Designing a minibinder against a Chloroflexota PepSY domain

The target is a PepSY domain-containing protein from Chloroflexota, possibly a single domain of the full protein. The site combines flexible methionines and flat aromatic rings with charged groups and exposed strand backbone. A binder has to cover the greasy surface without burying polar groups that then lack a partner. All structures and binding outcomes here come from a model, and none has been measured.

Target sequence: MAVRPALTIDRAQRQVQTYVNQYGNRHLVIDEIVQFQRNFYAIVKDTSTGHGAFEVLVNKTSGLVFPEYGPAMMWNTEYGMMRGRTTGGMMGHQTAGGSMTISTANAAREARQWLLKHQAGTIAETPDRFPGYYTIHFRRNGVIAGMLSINEYTGQIWYHNWHGKFISIKKVNG

Starting binder, 69 residues: MKLLYSKRVGGFRVELIEREDENGEERLVVRITELDTKDPIEIQMDEDMSLSDAKRLYKAIIDWVKRLQ

A model of the two together, with the target as the first chain:
């Protein structure tokens, strides 16, 4: 039985940078890294749009980088596991033809309503927009308490139950 | 708890399970265990998601793990 020490947040950042470099795109920059009990989480932003590109996780001991589970894998229309311009039907969205989308303001409102019901006493941050969905971090007593995602087309909410408790955060100005 | 699917791929075990949450409601969960660390991650599907949705996530994770080979 092998037990490995957990990575530091700086080592996790290096793992994310190696992963991002594989895209060969100068506009993709790490925005933040959050250390949770179970894994590290990172937001990668696209500086050409000013919005998020994708979310990733780093395994806290092996350093392996995965797409953020759930919404990042299934809802991200550009970087997700179900991505492609012709694959919209299985992701529950339309990518062309004038479909209505949920605005950032409405996503924030929906998140606050969900939090009142399921996470009383928390305050939502401004939504981070990704291709096809939003992720909203929320805090309790000023400390990150979790996050949820909202599908931009359907309004479906997916709470992230796989991170565990917040430990620390590193903002990587981008 | 009901085990619906299980596969061992490249040092991981990926499972789709069905179990009750704290409110007694049946929930679908995709569980990923890296065998070296023994620290499983459990992704609980939203209540509105179908078995088909859960199976697609299960397959997506397996496909990702295969590419790590």
């Amino acid at each position: 039985m092998a037990v490995r020490p957990a990575l530091t947040i700086d080592r996790a950042q290096r793992q994310v940078q190696t992963y991002v470099n594989q895209y060969g795109n100068r506009h993709l920059v790490i925005d933040e890294i959050v250390q949770f009990q179970r894994n590290f989480y990172a937001i990668v932003k696209d500086t050409s749009t000013g919005h998020g590109a994708f979310e990733v996780l780093v395994n806290k001991t092996s350093g392996l980088v995965f797409p953020e589970y759930g919404p990042a894998m299934m809802w991200n229309t550009e970087y997700g596991m179900m991505r492609g311009r012709t694959t919209g039907g299985m992701m529950g969205h339309q990518t062309a033809g004038g479909s209505m989308t949920i605005s950032t303001a409405n996503a924030a409102r929906e998140a606050r309503q969900w939090l009142l019901k399921h996470q009383a006493g928390t305050i939502a941050e401004t939504p981070d927009r990704f291709p096809g969905y939003y992720t909203i971090h929320f805090r309790r007593n000023g400390v990150i308490a979790g996050m949820l995602s909202i599908n931009e087309y359907t309004g479906q909410i997916w709470y992230h139950n796989w991170h565990g408790k917040f430990i620390s955060i590193k903002k990587v100005n981008g | 708890m009901k085990l619906l699917y299980s596969k061992r791929v490249g040092g991981f075990r990926v499972e789709l399970i069905e179990r009750e949450d704290e409110n007694g409601e049946e929930r679908l969960v995709v569980r990923i265990t890296e065998l070296d660390t023994k620290d499983p991650i459990e992704i609980q599907m939203d209540e509105d998601m179908s078995l088909s949705d859960a199976k697609r996530l299960y397959k997506a994770i397996i496909d990702w793990v295969k590419r790590l080979q």

In the starting model, the binder's helix lies against a nonpolar stretch that includes the target's Phe66, Met73, Met74 and Met81. The binder's fourth strand runs past the target's Tyr69 and Trp162 and makes backbone hydrogen bonds to the target's Trp158 and Asn161. Each step makes a swap in the binder and compares the result with the baseline, meaning the best design so far.

Step 1. Let's talk about A60F. The binder's Ala60 sits in the helix and rests against the target's Met81. The swap is predicted to help binding, and it enters the baseline. The new ring reaches the target's Pro67 and Met73 as well as Met81. Elsewhere, the binder's Asp53 meets the target's Met74, and the target's Met81 exchanges its contact with the binder's Trp64 for one with Arg56. The ring probably fills space that a methyl group leaves empty, and pliable methionine side chains pack well around aromatic faces.

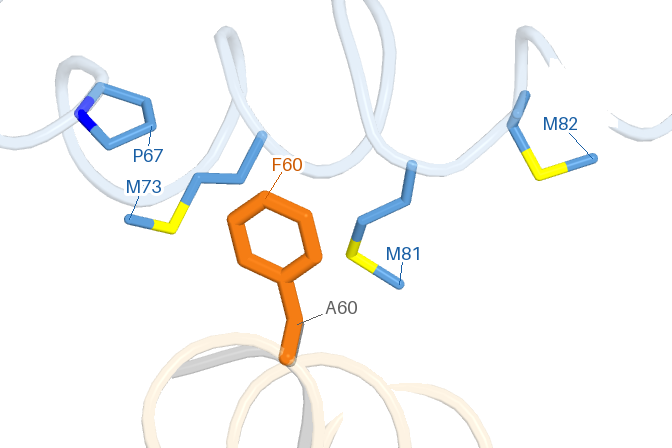
A60F with the target's Pro67, Met73, Met81 and Met82; in the close-ups, the old side chain is gray, the new one orange and the target's residues blue. In every panel, a dashed line is a polar contact in that particular model; the description keeps to bonds found in a majority of the models.

Step 2. P40S replaces a proline in the binder loop leading into the fourth strand, whose backbone hydrogen-bonds to the target's Arg38. In our computational screen, the swap weakens binding, so Pro40 stays. Serine keeps no lasting contact with the target, and the binder shifts position. The binder's Glu42 loses its backbone hydrogen bond to the target's Asn161, and its Leu57 leaves the target's Trp158. Serine has the same backbone carbonyl as proline, so what is missing is probably the rigidity that holds the loop in place.

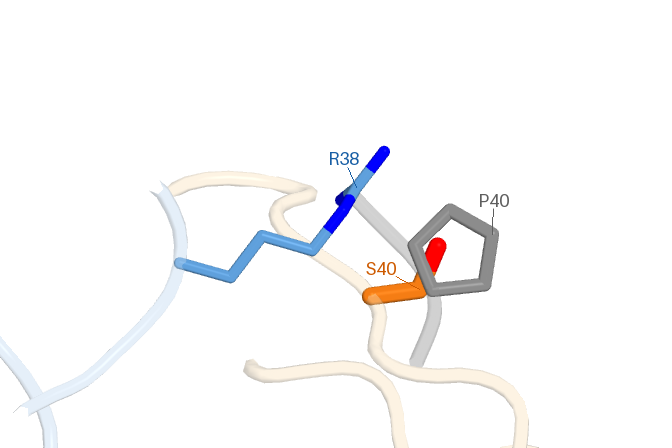
P40S beside the target's Arg38.

Step 3. I43S changes a residue in the binder's fourth strand that lies against the target's Tyr69 and Trp162. In this variant, predicted binding is far weaker than in the baseline, and Ile43 is kept. The model cannot place the binder with confidence, so there are no new contacts to interpret. A small hydroxyl side chain is probably a poor cover for these aromatic rings, and serine also favors a strand less than isoleucine does.

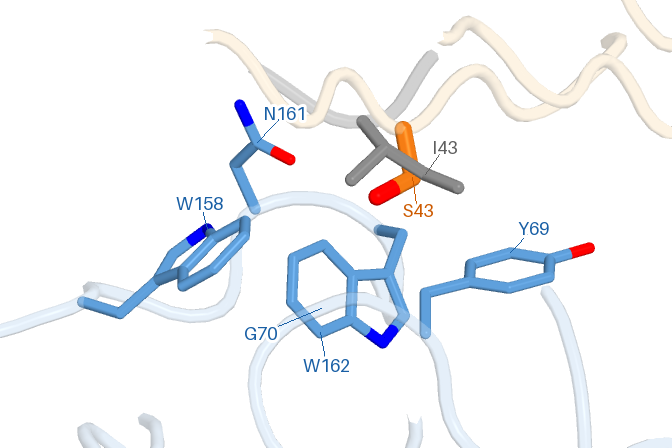
I43S with the target's Tyr69, Gly70, Trp158, Asn161 and Trp162.

Step 4. Consider D39E, which lengthens an acidic residue in a binder loop. Asp39 forms a salt bridge with the target's Arg38. The swap makes little difference to predicted binding, and the baseline is unchanged. Glutamate keeps that salt bridge and also reaches the target's Lys60. The added pairing may be worth little because water competes for the charges and the longer side chain has more freedom to lose.

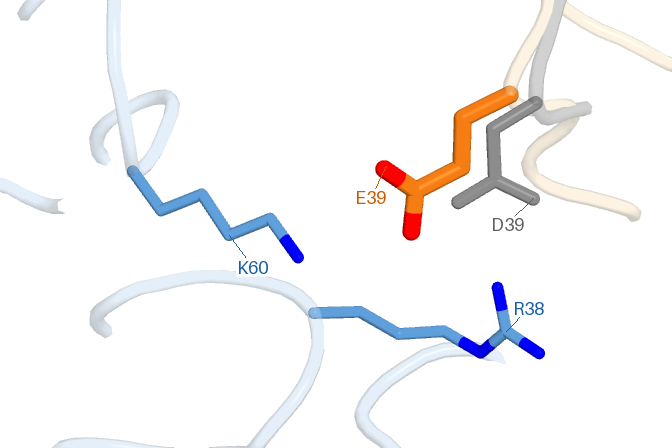
D39E with the target's Arg38 and Lys60.

Step 5. F12Y adds a hydroxyl to a ring on the binder's second strand, which touches the target's Leu64 and Phe66. The screen predicts roughly unchanged binding, and Phe12 remains. Tyrosine holds on to the target's Phe66 but not Leu64. Further off, the binder's Asp46 gains a hydrogen bond to the target's Gln156, while the binder's Trp64 loses one to the backbone of the target's Val65. These small gains and losses may cancel.

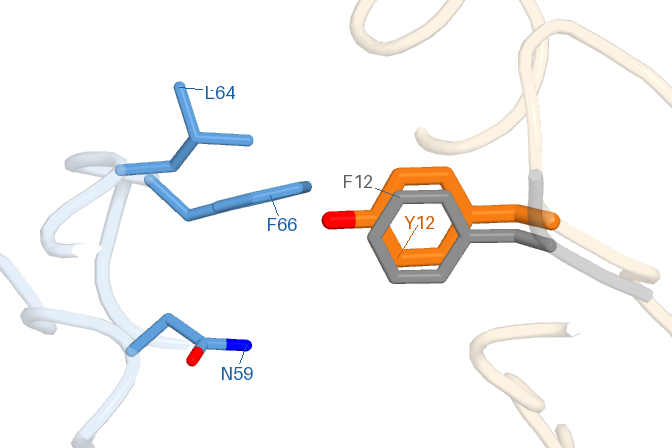
F12Y with the target's Asn59, Leu64 and Phe66.

Step 6. F60Y adds a hydroxyl to the binder's helix ring that sits against the target's Pro67, Met73 and Met81. The variant's modelled binding is about as strong as the baseline's, so Phe60 is retained. Tyrosine keeps the methionine contacts but gives up the target's Pro67, and the binder's Trp64 again loses its hydrogen bond to the target's Val65 backbone. Together with step 1, this suggests that the benefit comes from a ring against the methionines, with or without a hydroxyl.

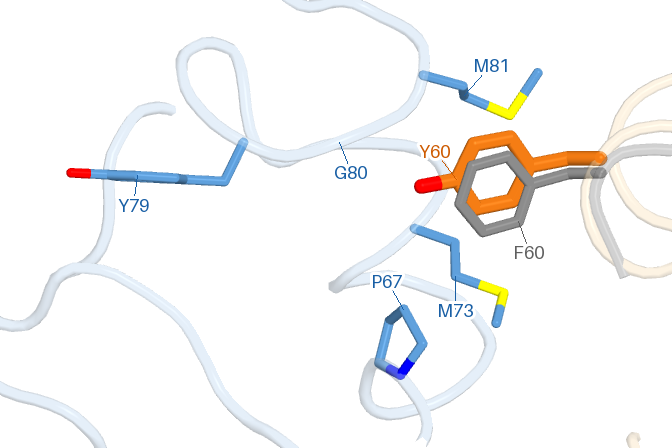
F60Y with the target's Pro67, Met73, Tyr79, Gly80 and Met81.

Step 7. Let's talk about D46P, in the binder loop between the fourth strand and the helix. Asp46 only brushes the target's Gln156, Ile157 and Trp158. The swap is expected to help binding, and it joins A60F in the baseline. Proline settles against the target's Gln156 and Trp158. The binder's Asp48 now touches and hydrogen-bonds to the target's Gln156, and the binder's Met49 moves from the target's Trp75 to Met74. Proline probably offers a better surface for tryptophan than a carboxylate does, and it may also stiffen the loop in a useful shape.

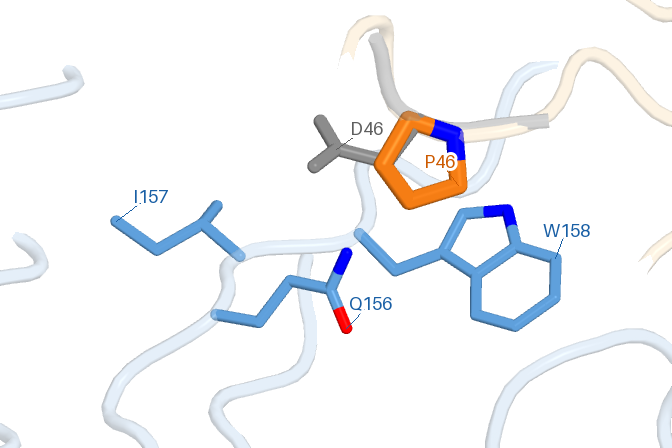
D46P with the target's Gln156, Ile157 and Trp158.

Step 8. R56M removes a positive charge from the binder's helix, where Arg56 now only grazes the target's Met81 and Met82. In the screen, predicted binding stays about level, and the swap is not adopted. Methionine does make a firmer contact with the target's Met81. The target's residues here belong to a loop, which may be too mobile to reward a little extra packing.

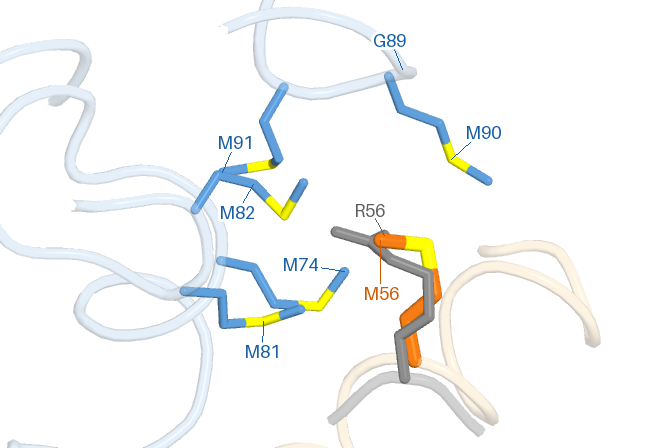
R56M with the target's Met74, Met81, Met82, Gly89, Met90 and Met91.

Step 9. L57A shortens a binder helix residue that nestles among the target's Met73, Met74 and Trp158. In this variant, computed binding is much weaker than in the baseline, so Leu57 stays. Alanine reaches only the target's Met74. The binder's Met49 and Asp53 both lose that methionine, and the binder's Ile41 comes away from the target's Arg38. Leucine appears to fill a hydrophobic hollow, and leaving it empty may loosen the surrounding interface too.

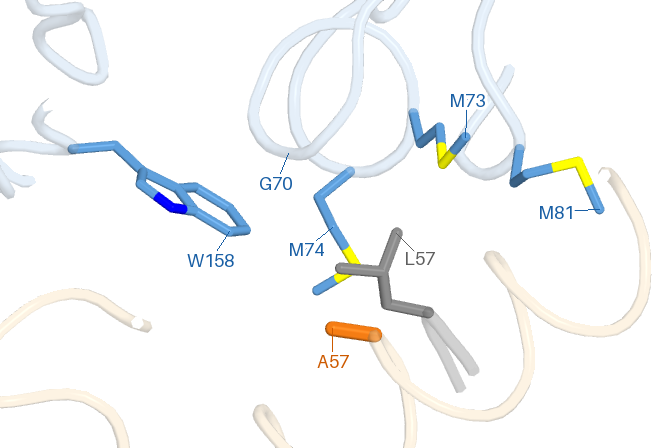
L57A with the target's Gly70, Met73, Met74, Met81 and Trp158.

Step 10. Consider F12Y again, this time on a baseline that includes Pro46. The binder's Phe12 still rests on the target's Leu64 and Phe66. The swap leaves predicted binding much as it was and is not carried forward. Here tyrosine only skims the target's Asn59 and Leu64, and the binder's Asp48 no longer packs against the target's Gln156. That so much of the ring's contact can go without clear cost suggests that it contributes modestly.

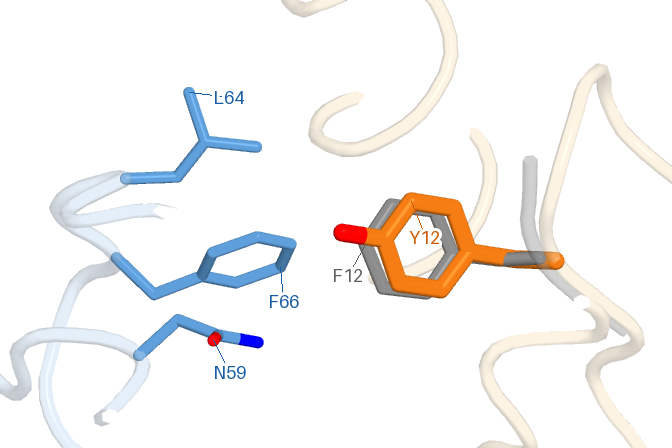
F12Y with the target's Asn59, Leu64 and Phe66.

Step 11. L57G removes the binder side chain that touches the target's Met73, Met74 and Trp158. The screen predicts a large drop in binding, and leucine is kept. Glycine is left with a glancing contact to the target's Met74. The binder's Phe60 picks up that methionine, but its Asp53 loses it, and its Ile41 again parts from the target's Arg38. Glycine can destabilize a helix, yet helix-friendly alanine also fares badly, so lost nonpolar bulk is the likelier common cause.

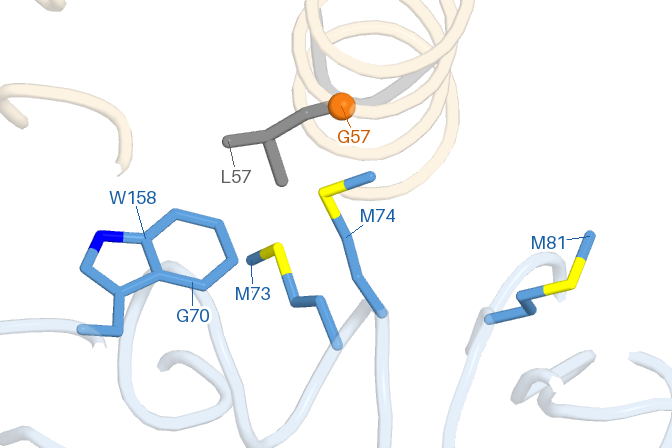
L57G with the target's Gly70, Met73, Met74, Met81 and Trp158.

Step 12. K59E reverses a charge on the binder's helix, at a position with no persistent target contact. The variant is predicted to bind about as strongly as the baseline, which keeps Lys59. Glutamate finds no partner on the target either. The side chain presumably faces water, where either charge is comfortable.

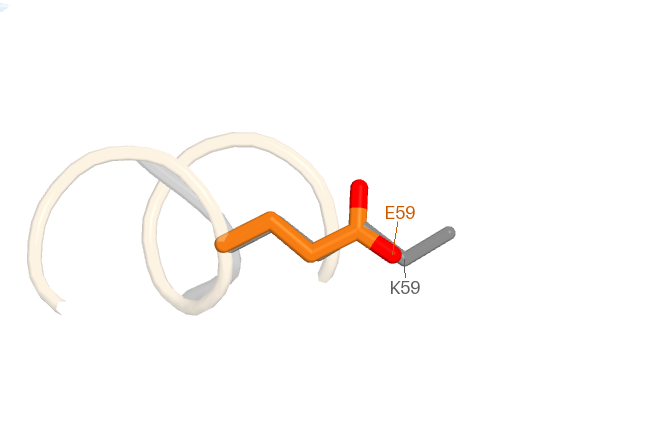
K59E, with no target residue near enough to be drawn.

Step 13. Let's talk about I41H, on the binder's fourth strand, where Ile41 touches the target's Arg38 and Tyr69. The swap has little effect on modelled binding, and isoleucine remains. Histidine keeps the contact with the target's Arg38 and drops Tyr69. A polar ring may be tolerated because this spot borders a charged residue, while the binder's Ile32 and Ile43 still cover the tyrosine.

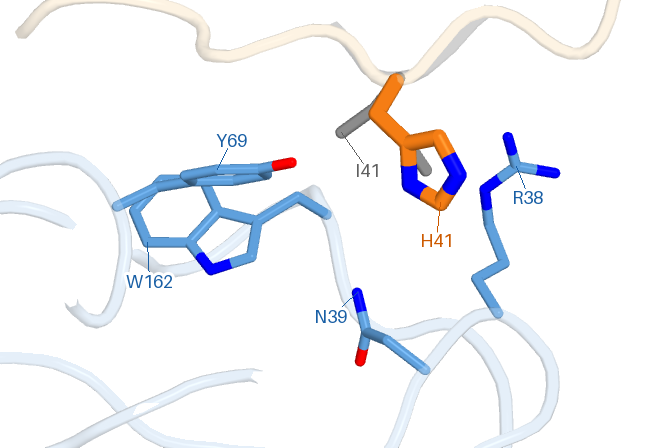
I41H with the target's Arg38, Asn39, Tyr69 and Trp162.

Step 14. L68I moves a side-chain branch point at the end of the binder's helix, where Leu68 lies on the target's Leu64 and Phe66. In the screen, predicted binding is essentially unchanged, and the baseline stands. Isoleucine touches the same target residues. This patch seems to accept either shape at the same size and greasiness.

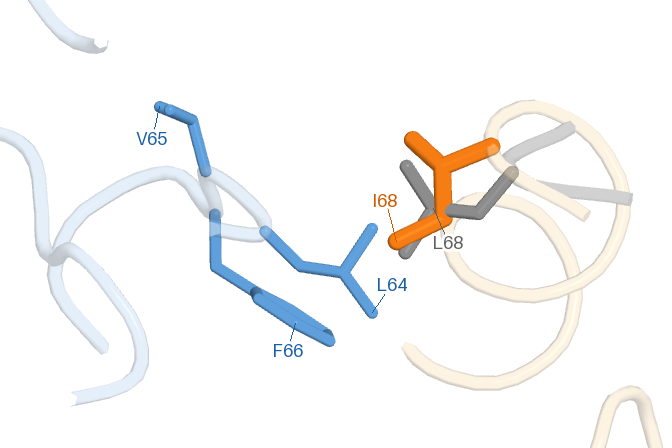
L68I with the target's Leu64, Val65 and Phe66.

Step 15. I61A trims a binder helix residue that leans on the target's Met73. In this variant, predicted binding falls far below the baseline's, and the swap is dropped. Alanine holds no stable contact with the target. The binder's Ile32, Ile41 and Val65 also lose the target's Tyr69, Arg38 and Phe66, respectively. Such widespread losses suggest that Ile61 both covers the methionine and braces the binder's helix against its strands.

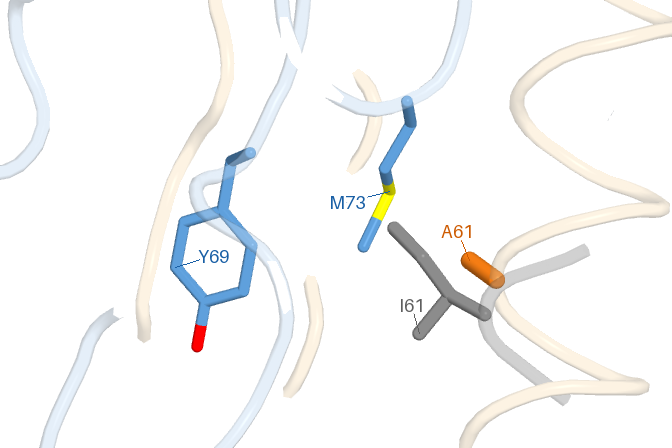
I61A with the target's Tyr69 and Met73.

The best design overall is A60F + D46P. It is predicted to bind far better than the starting design, and its interface is modelled with confidence.

Final binder: MKLLYSKRVGGFRVELIEREDENGEERLVVRITELDTKDPIEIQMPEDMSLSDAKRLYKFIIDWVKRLQ

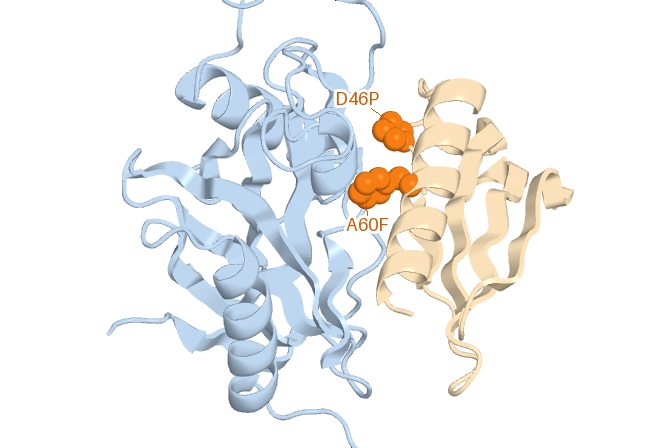
The whole final complex, with the target pale blue, the binder pale orange and the side chains that differ from the start as orange spheres.

The predictions favor a binder that covers the target's methionines and aromatic rings with sizeable nonpolar side chains. On the binder, that means Ile43 against the target's Tyr69 and Trp162, Leu57 among the target's Met73, Met74 and Trp158, and Ile61 on the target's Met73. Binder position 60 does best with an aromatic ring, Phe or Tyr, against the target's Met73 and Met81. Proline is favored in the binder's loops, at position 40 by the target's Arg38 and at position 46 by its Gln156 and Trp158. The binder's Trp64 packing and Gln44 backbone hydrogen bonds appear in both the starting and final models, but no swap tests them.

Binder positions 12, 39, 41, 56, 59 and 68 tolerate the swaps tried without clear predicted gain, even where a salt bridge or some packing is added. What the predictions disfavor is a flexible serine at position 40 and, above all, small side chains in place of the hydrophobic bulk at positions 43, 57 and 61.